Scientist: What is the starting design, and how does it sit on its target, a chalcone isomerase domain-containing protein from Roseobacteraceae?

Target: MPKILPLALATLMALPALPAWAEKGMNVISSAVPQAAARGEVTMRWYGFPLYDATLFTPAGAQFDWQNPVALRLIYARTIKQDAFLTATMAELERIEGKRADHPQIARKLEPCYRNASAGDHFIAQSISANQVTLWFNGIKTCDLRHTQIRERFLGIWLSDQSRSARLSKRLRGE

Starting binder: MSKEKYEILKKIFKELHEIYKRDFKNAEDLTDDEINEKMAEAKEKLYDKYNFEFSKKFDSIIFDFFIYFDIYLDSSDQ

Folding the sequences together gives this model.
């Protein structure tokens, strides 16, 4: 919400919903990523059909670096059920790093973090340290996910070159 | 959803997968948006072919199925 708007007599804002800057979780993203700016954006597609738009936010839009705060926002284009998304997440984690003994623990921690999503809903994962990811659905925190190296392991599903599409991951990183 | 409609959706998904592999997976002359448009046309034609009534409920189920089945196919195609 611009500070200039309160004095403008010609500025009539009907606020039945939300201020534009809060739209799509920008207030959440800005809380964790200093001077947050979009670094890259892709549409994730299954056989050409859009599932969601993913945007990576970095400090000041800088080059991606695992050592810096980051946020990933998904804006859904379709209904995706909680259990389908959890199943896909755990399948991708196993594909990238192989079977690990802690995967059942990660799945148990992650399950309550997800929601049934409809088109237009948004999901934000943000991380300021290696062992933590905070998860938000439509601006409401759903989890503080704490687990060894979870930043890279979870966010790497979208951001690493071992993702299901290295090409889309490079675009998402703005490379 | 009935078992019959679920089996029809599986057929539609298998045919969409084959169309994508054949025509679009390695198409370097098409943009992502152009591929989306052509695949949406293919989907609508398959719905018509199988006399499948599209609804928001069925669309949700087919995308859940896409996620599950796509994981399976990517594993076997690697």
């Amino acid at each position: 919400m611009p500070k200039i708007l309160p004095l403008a007599l010609a500025t009539l804002m009907a606020l039945p919903a939300l201020p534009a800057w809060a739209e799509k979780g920008m207030n959440v993203i800005s809380s964790a990523v200093p001077q947050a700016a979009a670094r890259g954006e892709v549409t994730m597609r299954w056989y050409g059909f859009p599932l969601y738009d993913a945007t990576l936010f970095t400090p000041a839009g800088a080059q991606f670096d695992w050592q810096n705060p980051v946020a990933l926002r998904l804006i859904y284009a379709r209904t995706i059920k909680q259990d389908a998304f959890l199943t896909a997440t755990m399948a991708e984690l196993e594909r990238i790093e192989g079977k690990r003994a802690d995967h059942p623990q990660i799945a148990r921690k992650l399950e309550p973090c997800y929601r049934n999503a409809s088109a237009g809903d948004h999901f934000i994962a943000q991380s300021i340290s290696a062992n933590q990811v905070t998860l938000w659905f439509n601006g409401i925190k759903t989890c503080d996910l704490r687990h060894t190296q979870i930043r890279e392991r979870f966010l790497g599903i979208w951001l690493s070159d071992q993702s299901r599409s290295a090409r889309l991951s490079k675009r998402l990183r703005g490379e | 959803m009935s078992k019959e409609k679920y089996e029809i959706l599986k057929k539609i998904f298998k045919e969409l997968h084959e169309i994508y592999k054949r025509d679009f997976k390695n198409a370097e002359d098409l943009t992502d948006d152009e591929i989306n448009e052509k695949m949406a046309e293919a989907k609508e034609k398959l719905y018509d072919k199988y006399n499948f009534e599209f609804s928001k409920k069925f669309d949700s189920i087919i995308f859940d199925f896409f996620i599950y089945f796509d994981i399976y196919l990517d594993s076997s195609d690697q």

Colleague: It is a 78-residue helical minibinder with no reliable placement on the target. All structures and effects on binding here are computed predictions, not laboratory measurements.

Scientist: What does F63D do, in the binder's third helix?

Colleague: Without a settled pose, Phe63 has no known partners. The variant comes out behind the start in the prediction. It is also unsettled, so contacts cannot explain the difference.

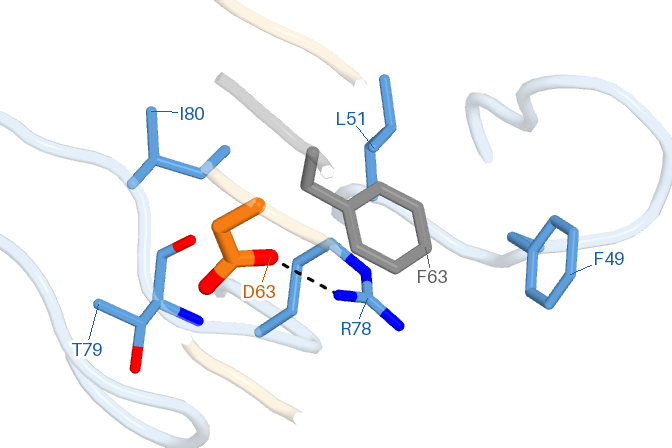
F63D near target Phe49, Leu51 and Arg78, with the old side chain gray, the new one orange and target residues blue. In every panel, a dashed line is a polar contact in that particular model; a bond that most other predictions lack is treated as absent in the text.

Scientist: What about N36Q in the second helix, together with S60D in the third?

Colleague: Neither Asn36 nor Ser60 has dependable contacts. The pair comes out far ahead in the prediction and becomes the best design so far. Gln36 hydrogen-bonds to target Arg45 and rests against it and Pro50, while Asp60 hydrogen-bonds to target Thr79. These separate polar anchors may fix the orientation, but neither mutation can take the credit alone.

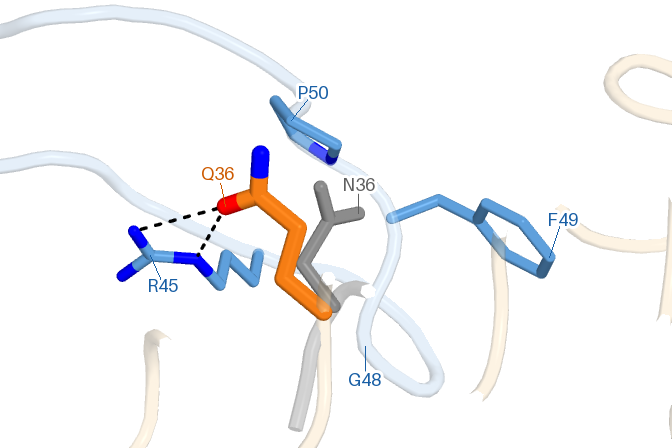
N36Q beside target Arg45, Gly48, Phe49 and Pro50.

Scientist: With those carried forward, how does H17Y fare?

Colleague: His17, in the first helix, lies against target Tyr47. The prediction puts this variant far behind, and it no longer docks reliably. Tyrosine's larger ring may not fit where histidine does.

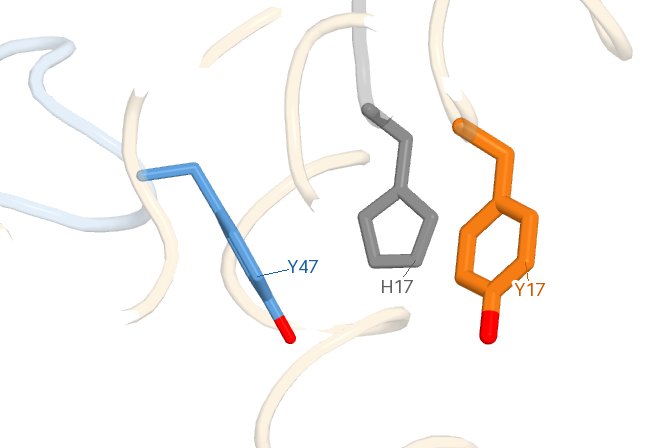
H17Y near target Tyr47, with the variant overlaid on the earlier pose.

Scientist: And I71V, in the third helix?

Colleague: Ile71 touches Thr87 and Ala88 on a target helix. The variant comes out about level in the prediction, so isoleucine stays. Valine reaches the same residues, suggesting that the extra carbon matters little.

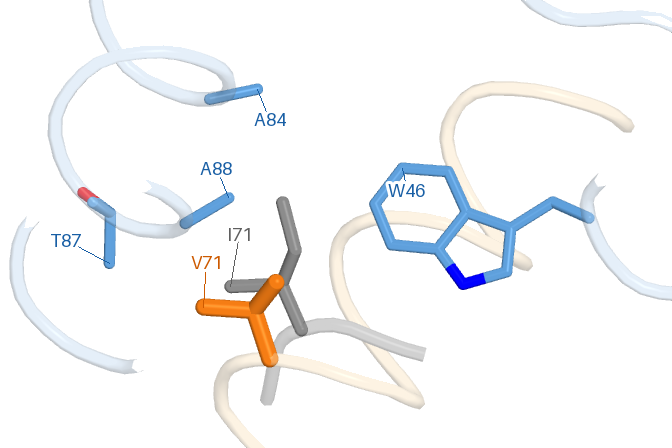
I71V with target Trp46, Ala84, Thr87 and Ala88.

Scientist: What happens with D64I, on the same helix?

Colleague: Asp64 only grazes target Thr79 and Lys81. Isoleucine comes out behind in the prediction. It leans on Lys81, and binder Tyr68 gains a hydrogen bond to target Asp83, but binder Asp32 loses its salt bridge to target Arg167. A hydrocarbon side chain may be a poor neighbor for this polar loop.

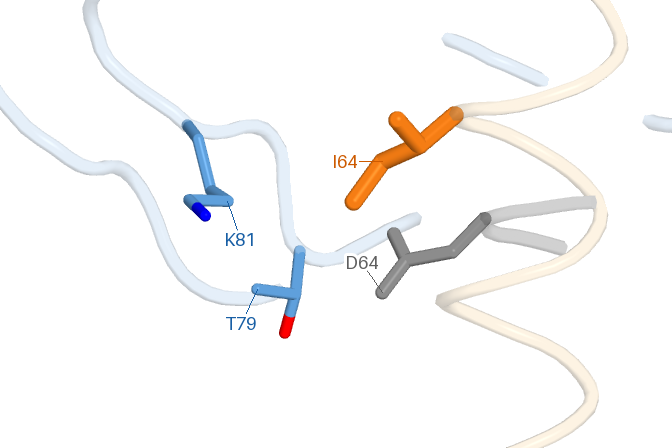
D64I beside target Thr79 and Lys81.

Scientist: And D64S, replacing that same lightly touching aspartate?

Colleague: In the prediction it is roughly even with the best design so far, and is not kept. Ser64 hydrogen-bonds to the backbone of target Lys81. The pose shifts, bringing binder Phe13 onto target Trp46 and Tyr47. The Arg167 salt bridge goes here too, so that loss alone is unlikely to explain isoleucine's result. Serine's polarity may be the difference.

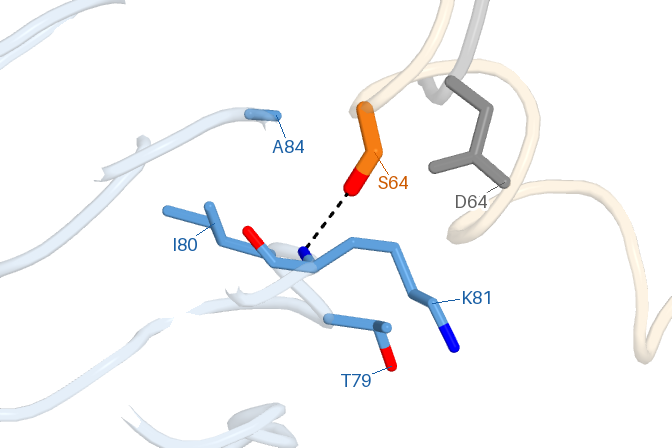
D64S with target Thr79, Ile80, Lys81 and Ala84.

Scientist: What about K43M, in the second helix?

Colleague: Lys43 rests on target Phe49, with its positive charge near target Arg78. Methionine comes out behind in the prediction. Although it removes that repulsion, it hardly reaches Phe49, and in the shifted pose binder Leu16 leaves that ring too. Lysine's packing may be worth more than its charge costs.

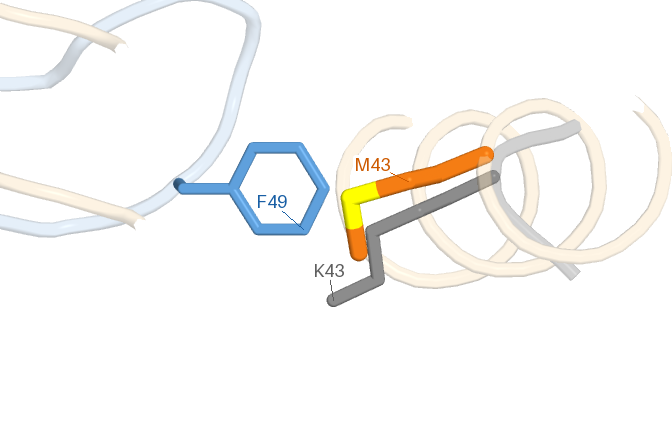
K43M near target Phe49, with the old binder overlaid on the new pose.

Scientist: How does D60L do?

Colleague: Asp60, in the third helix, hydrogen-bonds to target Thr79. With leucine, the design falls far behind in the prediction and has no dependable pose. Leucine's side chain cannot make that bond, which supports Asp60 as an anchor, though it does not tell us what Gln36 contributes.

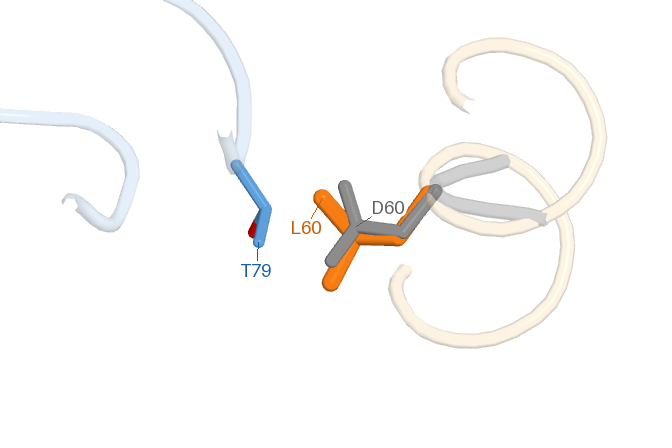
D60L near target Thr79, with the variant overlaid on the earlier pose.

Scientist: And F63Q, now that Phe63 has identifiable neighbors?

Colleague: Its ring nestles against target Phe49, Leu51 and Arg78. Glutamine comes out far behind in the prediction, with no settled placement. Both polar replacements here do worse, so this patch probably wants a large hydrophobic side chain.

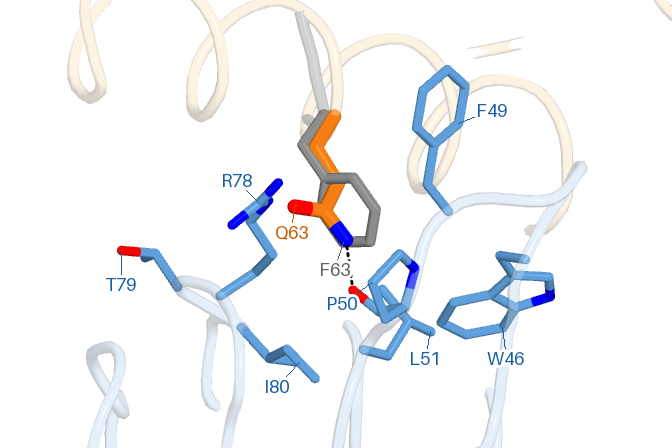
F63Q among target residues including Phe49, Leu51 and Arg78.

Scientist: What does M39L do, in the second helix?

Colleague: Met39 sits against target Phe49. The variant comes out ahead in the prediction and is now the best design so far. The pose shifts and Leu39 meets target Tyr47 instead. Binder Phe13 and Leu16 gather on that ring too, and His17 trades packing for a hydrogen bond to it. Branched leucine may favor an arrangement that encloses the tyrosine better.

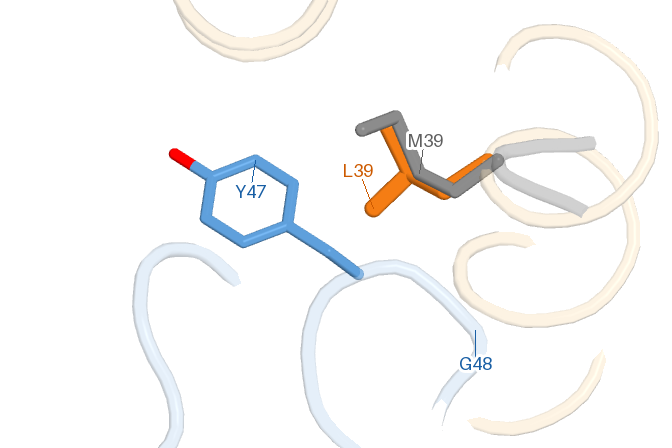
M39L beside target Tyr47 and Gly48, with the old binder overlaid on the new pose.

Scientist: With Leu39 in place, what about D64E?

Colleague: In this pose Asp64 forms a salt bridge with target Lys81. Glutamate comes out ahead in the prediction and is carried forward. It keeps the bridge, while binder Tyr68 gains contact with target Thr87, and binder Ile71 with target Ala91. Its extra reach may let the third helix settle without giving up the charge pair.

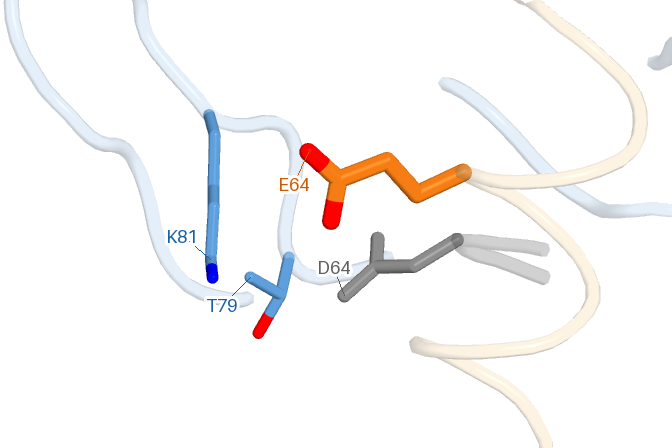
D64E beside target Thr79 and Lys81.

Scientist: How does D33R fare?

Colleague: Asp33, early in the second helix, has a salt bridge and a backbone hydrogen bond to target Arg45. The prediction leaves arginine far behind, without a trustworthy pose. Reversing the charge probably turns attraction into repulsion, and the added length may also matter.

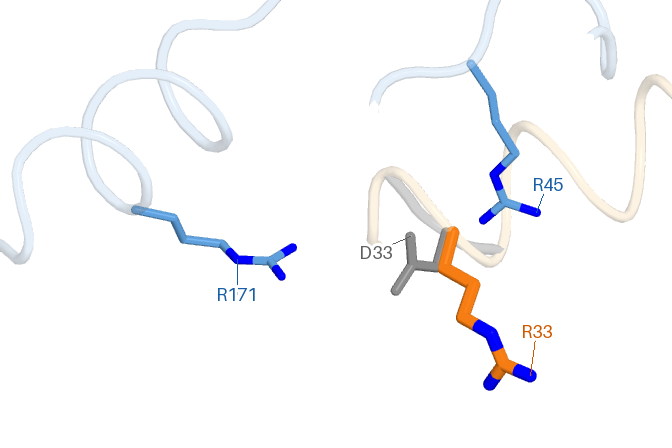
D33R near target Arg45 and Arg171, with the variant overlaid on the earlier pose.

Scientist: And K43N?

Colleague: Lys43 now hydrogen-bonds to the backbone of target Tyr47 while lying along Phe49. Asparagine comes out far behind in the prediction. It only brushes those residues, and binder Asp60 loses a salt bridge with target Arg78. Given methionine's result, the position seems to need both length and a hydrogen-bonding tip.

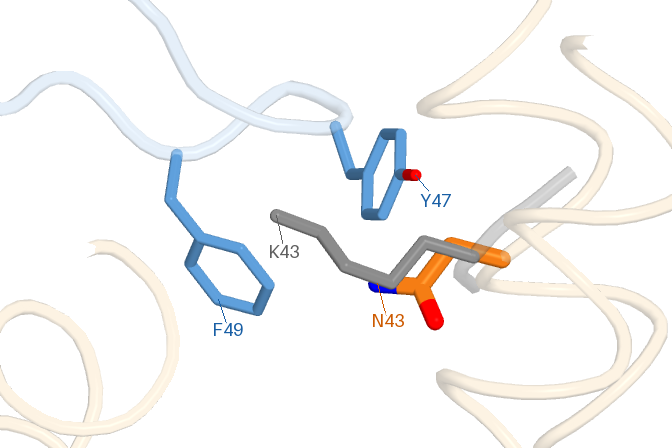
K43N near target Tyr47 and Phe49, with the old binder overlaid on the new pose.

Scientist: What about T31E, in the loop before the second helix?

Colleague: Thr31 makes only glancing contact with target Arg167. This variant comes out behind in the prediction. Glu31 touches target Met44 and forms a salt bridge with target Arg164, but the pose moves, taking binder Phe13 off target Trp46 and Tyr47, and Leu16 off Tyr47. The new charge pair apparently does not repay the lost aromatic packing.

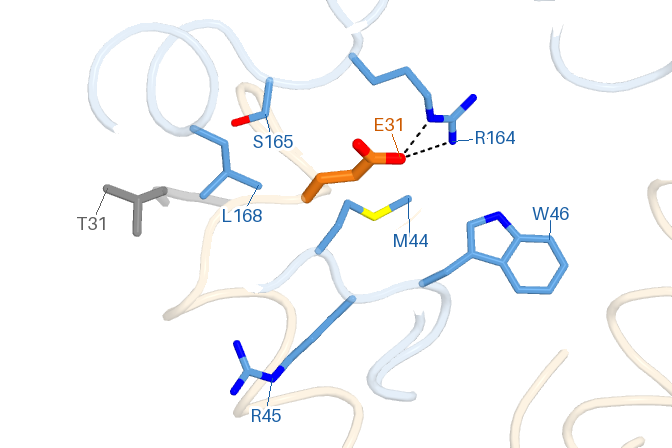
T31E near target Met44 and Arg164, with the old binder overlaid on the new pose.

Scientist: What happens with I67M?

Colleague: Ile67, in the third helix, touches target Trp46. Methionine comes out ahead in the prediction, giving a new best design so far. It keeps that contact and also reaches target Ala84. Its longer, flexible chain plausibly fills the space between the target's strand and helix.

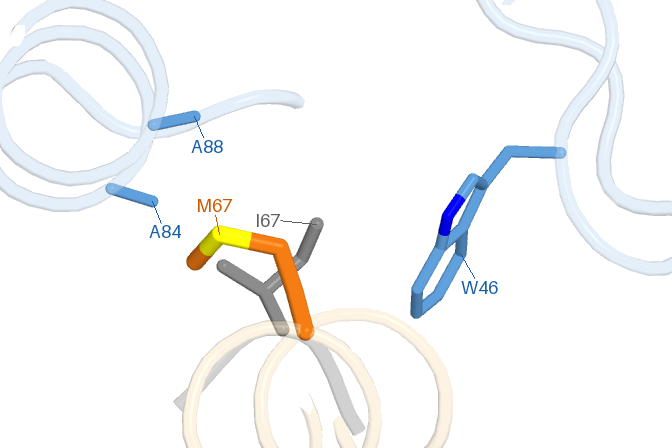
I67M with target Trp46, Ala84 and Ala88.

Scientist: And next door, Y68F?

Colleague: Tyr68 lies against target Ala84 and Thr87 and hydrogen-bonds to the Ala84 backbone. The prediction places phenylalanine behind. It holds no lasting contact, and as the pose shifts, binder Phe13 and Leu16 leave target Tyr47. Only the hydroxyl is removed, so its bond probably helps hold the ring and the binder in position.

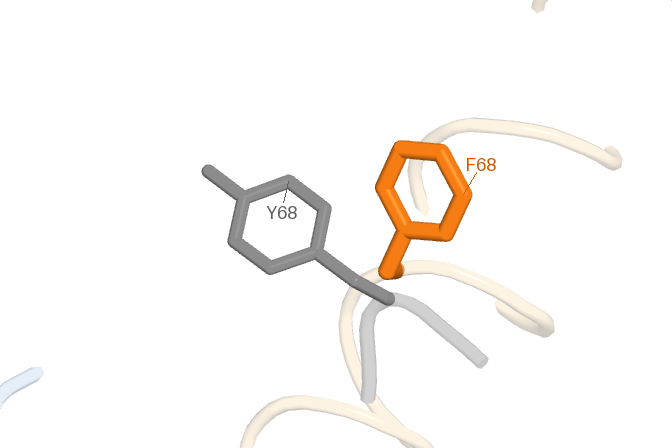
Y68F, with the old binder overlaid on the new pose and no target residue close enough to draw.

Scientist: How does D33E do?

Colleague: Asp33 still pairs with target Arg45. Glutamate comes out far behind in the prediction. It forms a salt bridge with target Arg171 instead. Negative charge alone is evidently not enough: both longer replacements fare badly, suggesting that aspartate's short reach suits the pairing with Arg45.

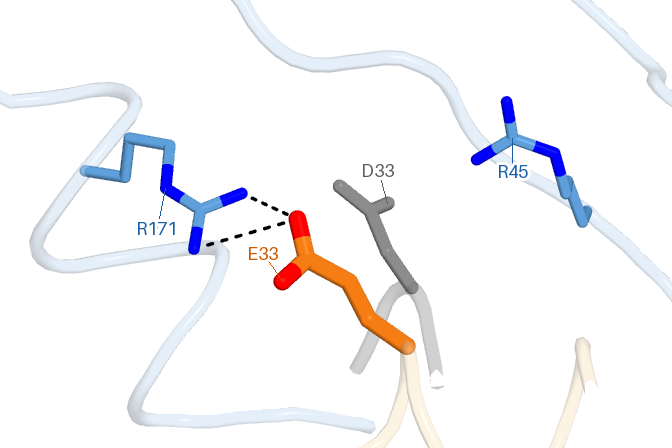
D33E with target Arg45 and Arg171.

Scientist: What about F66M, in the third helix?

Colleague: Phe66 rests against target Trp46 and Phe49. In the prediction, methionine comes out far behind. It touches target Tyr47 instead, and the shifted pose strips binder Phe13 and Leu16 from that ring. A flexible chain probably cannot replace the broad, rigid face that phenylalanine offers the target's aromatics.

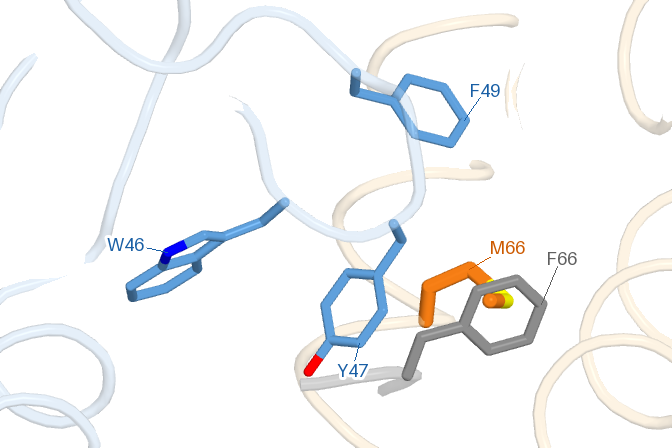
F66M with target Trp46, Tyr47 and Phe49.

Scientist: Which design is best overall?

Colleague: The one combining N36Q, M39L, S60D, D64E and I67M. It comes out far ahead of the start in the prediction, with a confidently modelled interface.

Final binder: MSKEKYEILKKIFKELHEIYKRDFKNAEDLTDDEIQEKLAEAKEKLYDKYNFEFSKKFDDIIFEFFMYFDIYLDSSDQ

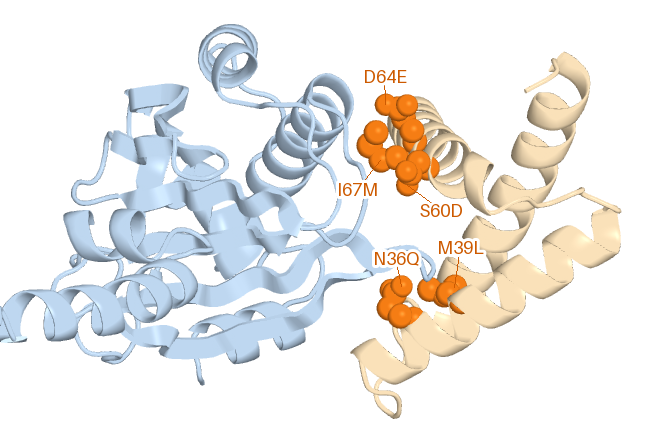
The final complex, with the target pale blue, the binder pale orange and side chains that differ from the start as orange spheres.

Scientist: So what does this target want from a binder?

Colleague: The predictions favor hydrophobic cover for the target's Trp46, Tyr47 and Phe49. Binder Phe63 and Phe66 supply aromatic rings against Trp46 and Phe49, and flexible Met67 spans from Trp46 to Ala84. Around Tyr47 sit binder Phe13, Leu16, Tyr20 and Leu39, with compact His17 providing a hydrogen bond.

They also favor well-placed polar groups around that core. Binder Gln36 and Lys43 bond to the backbone in the target's aromatic stretch, and Tyr68 bonds to that of Ala84. Acidic side chains meet the target's basic ones: Asp32 with Arg167, Asp33 with Arg45, Asp59 and Asp60 with Arg78, and Glu64 with Lys81. Length matters, with aspartate preferred at binder position 33 and glutamate at 64, while position 71 accepts isoleucine or valine.

The predictions argue against polar residues at binder position 63, hydrocarbon side chains at 60 or 64, and a larger ring at 17. They also disfavor giving up the lysine at 43, the ring at 66 or the hydroxyl at 68, and adding a peripheral salt bridge that draws the binder off Trp46 and Tyr47.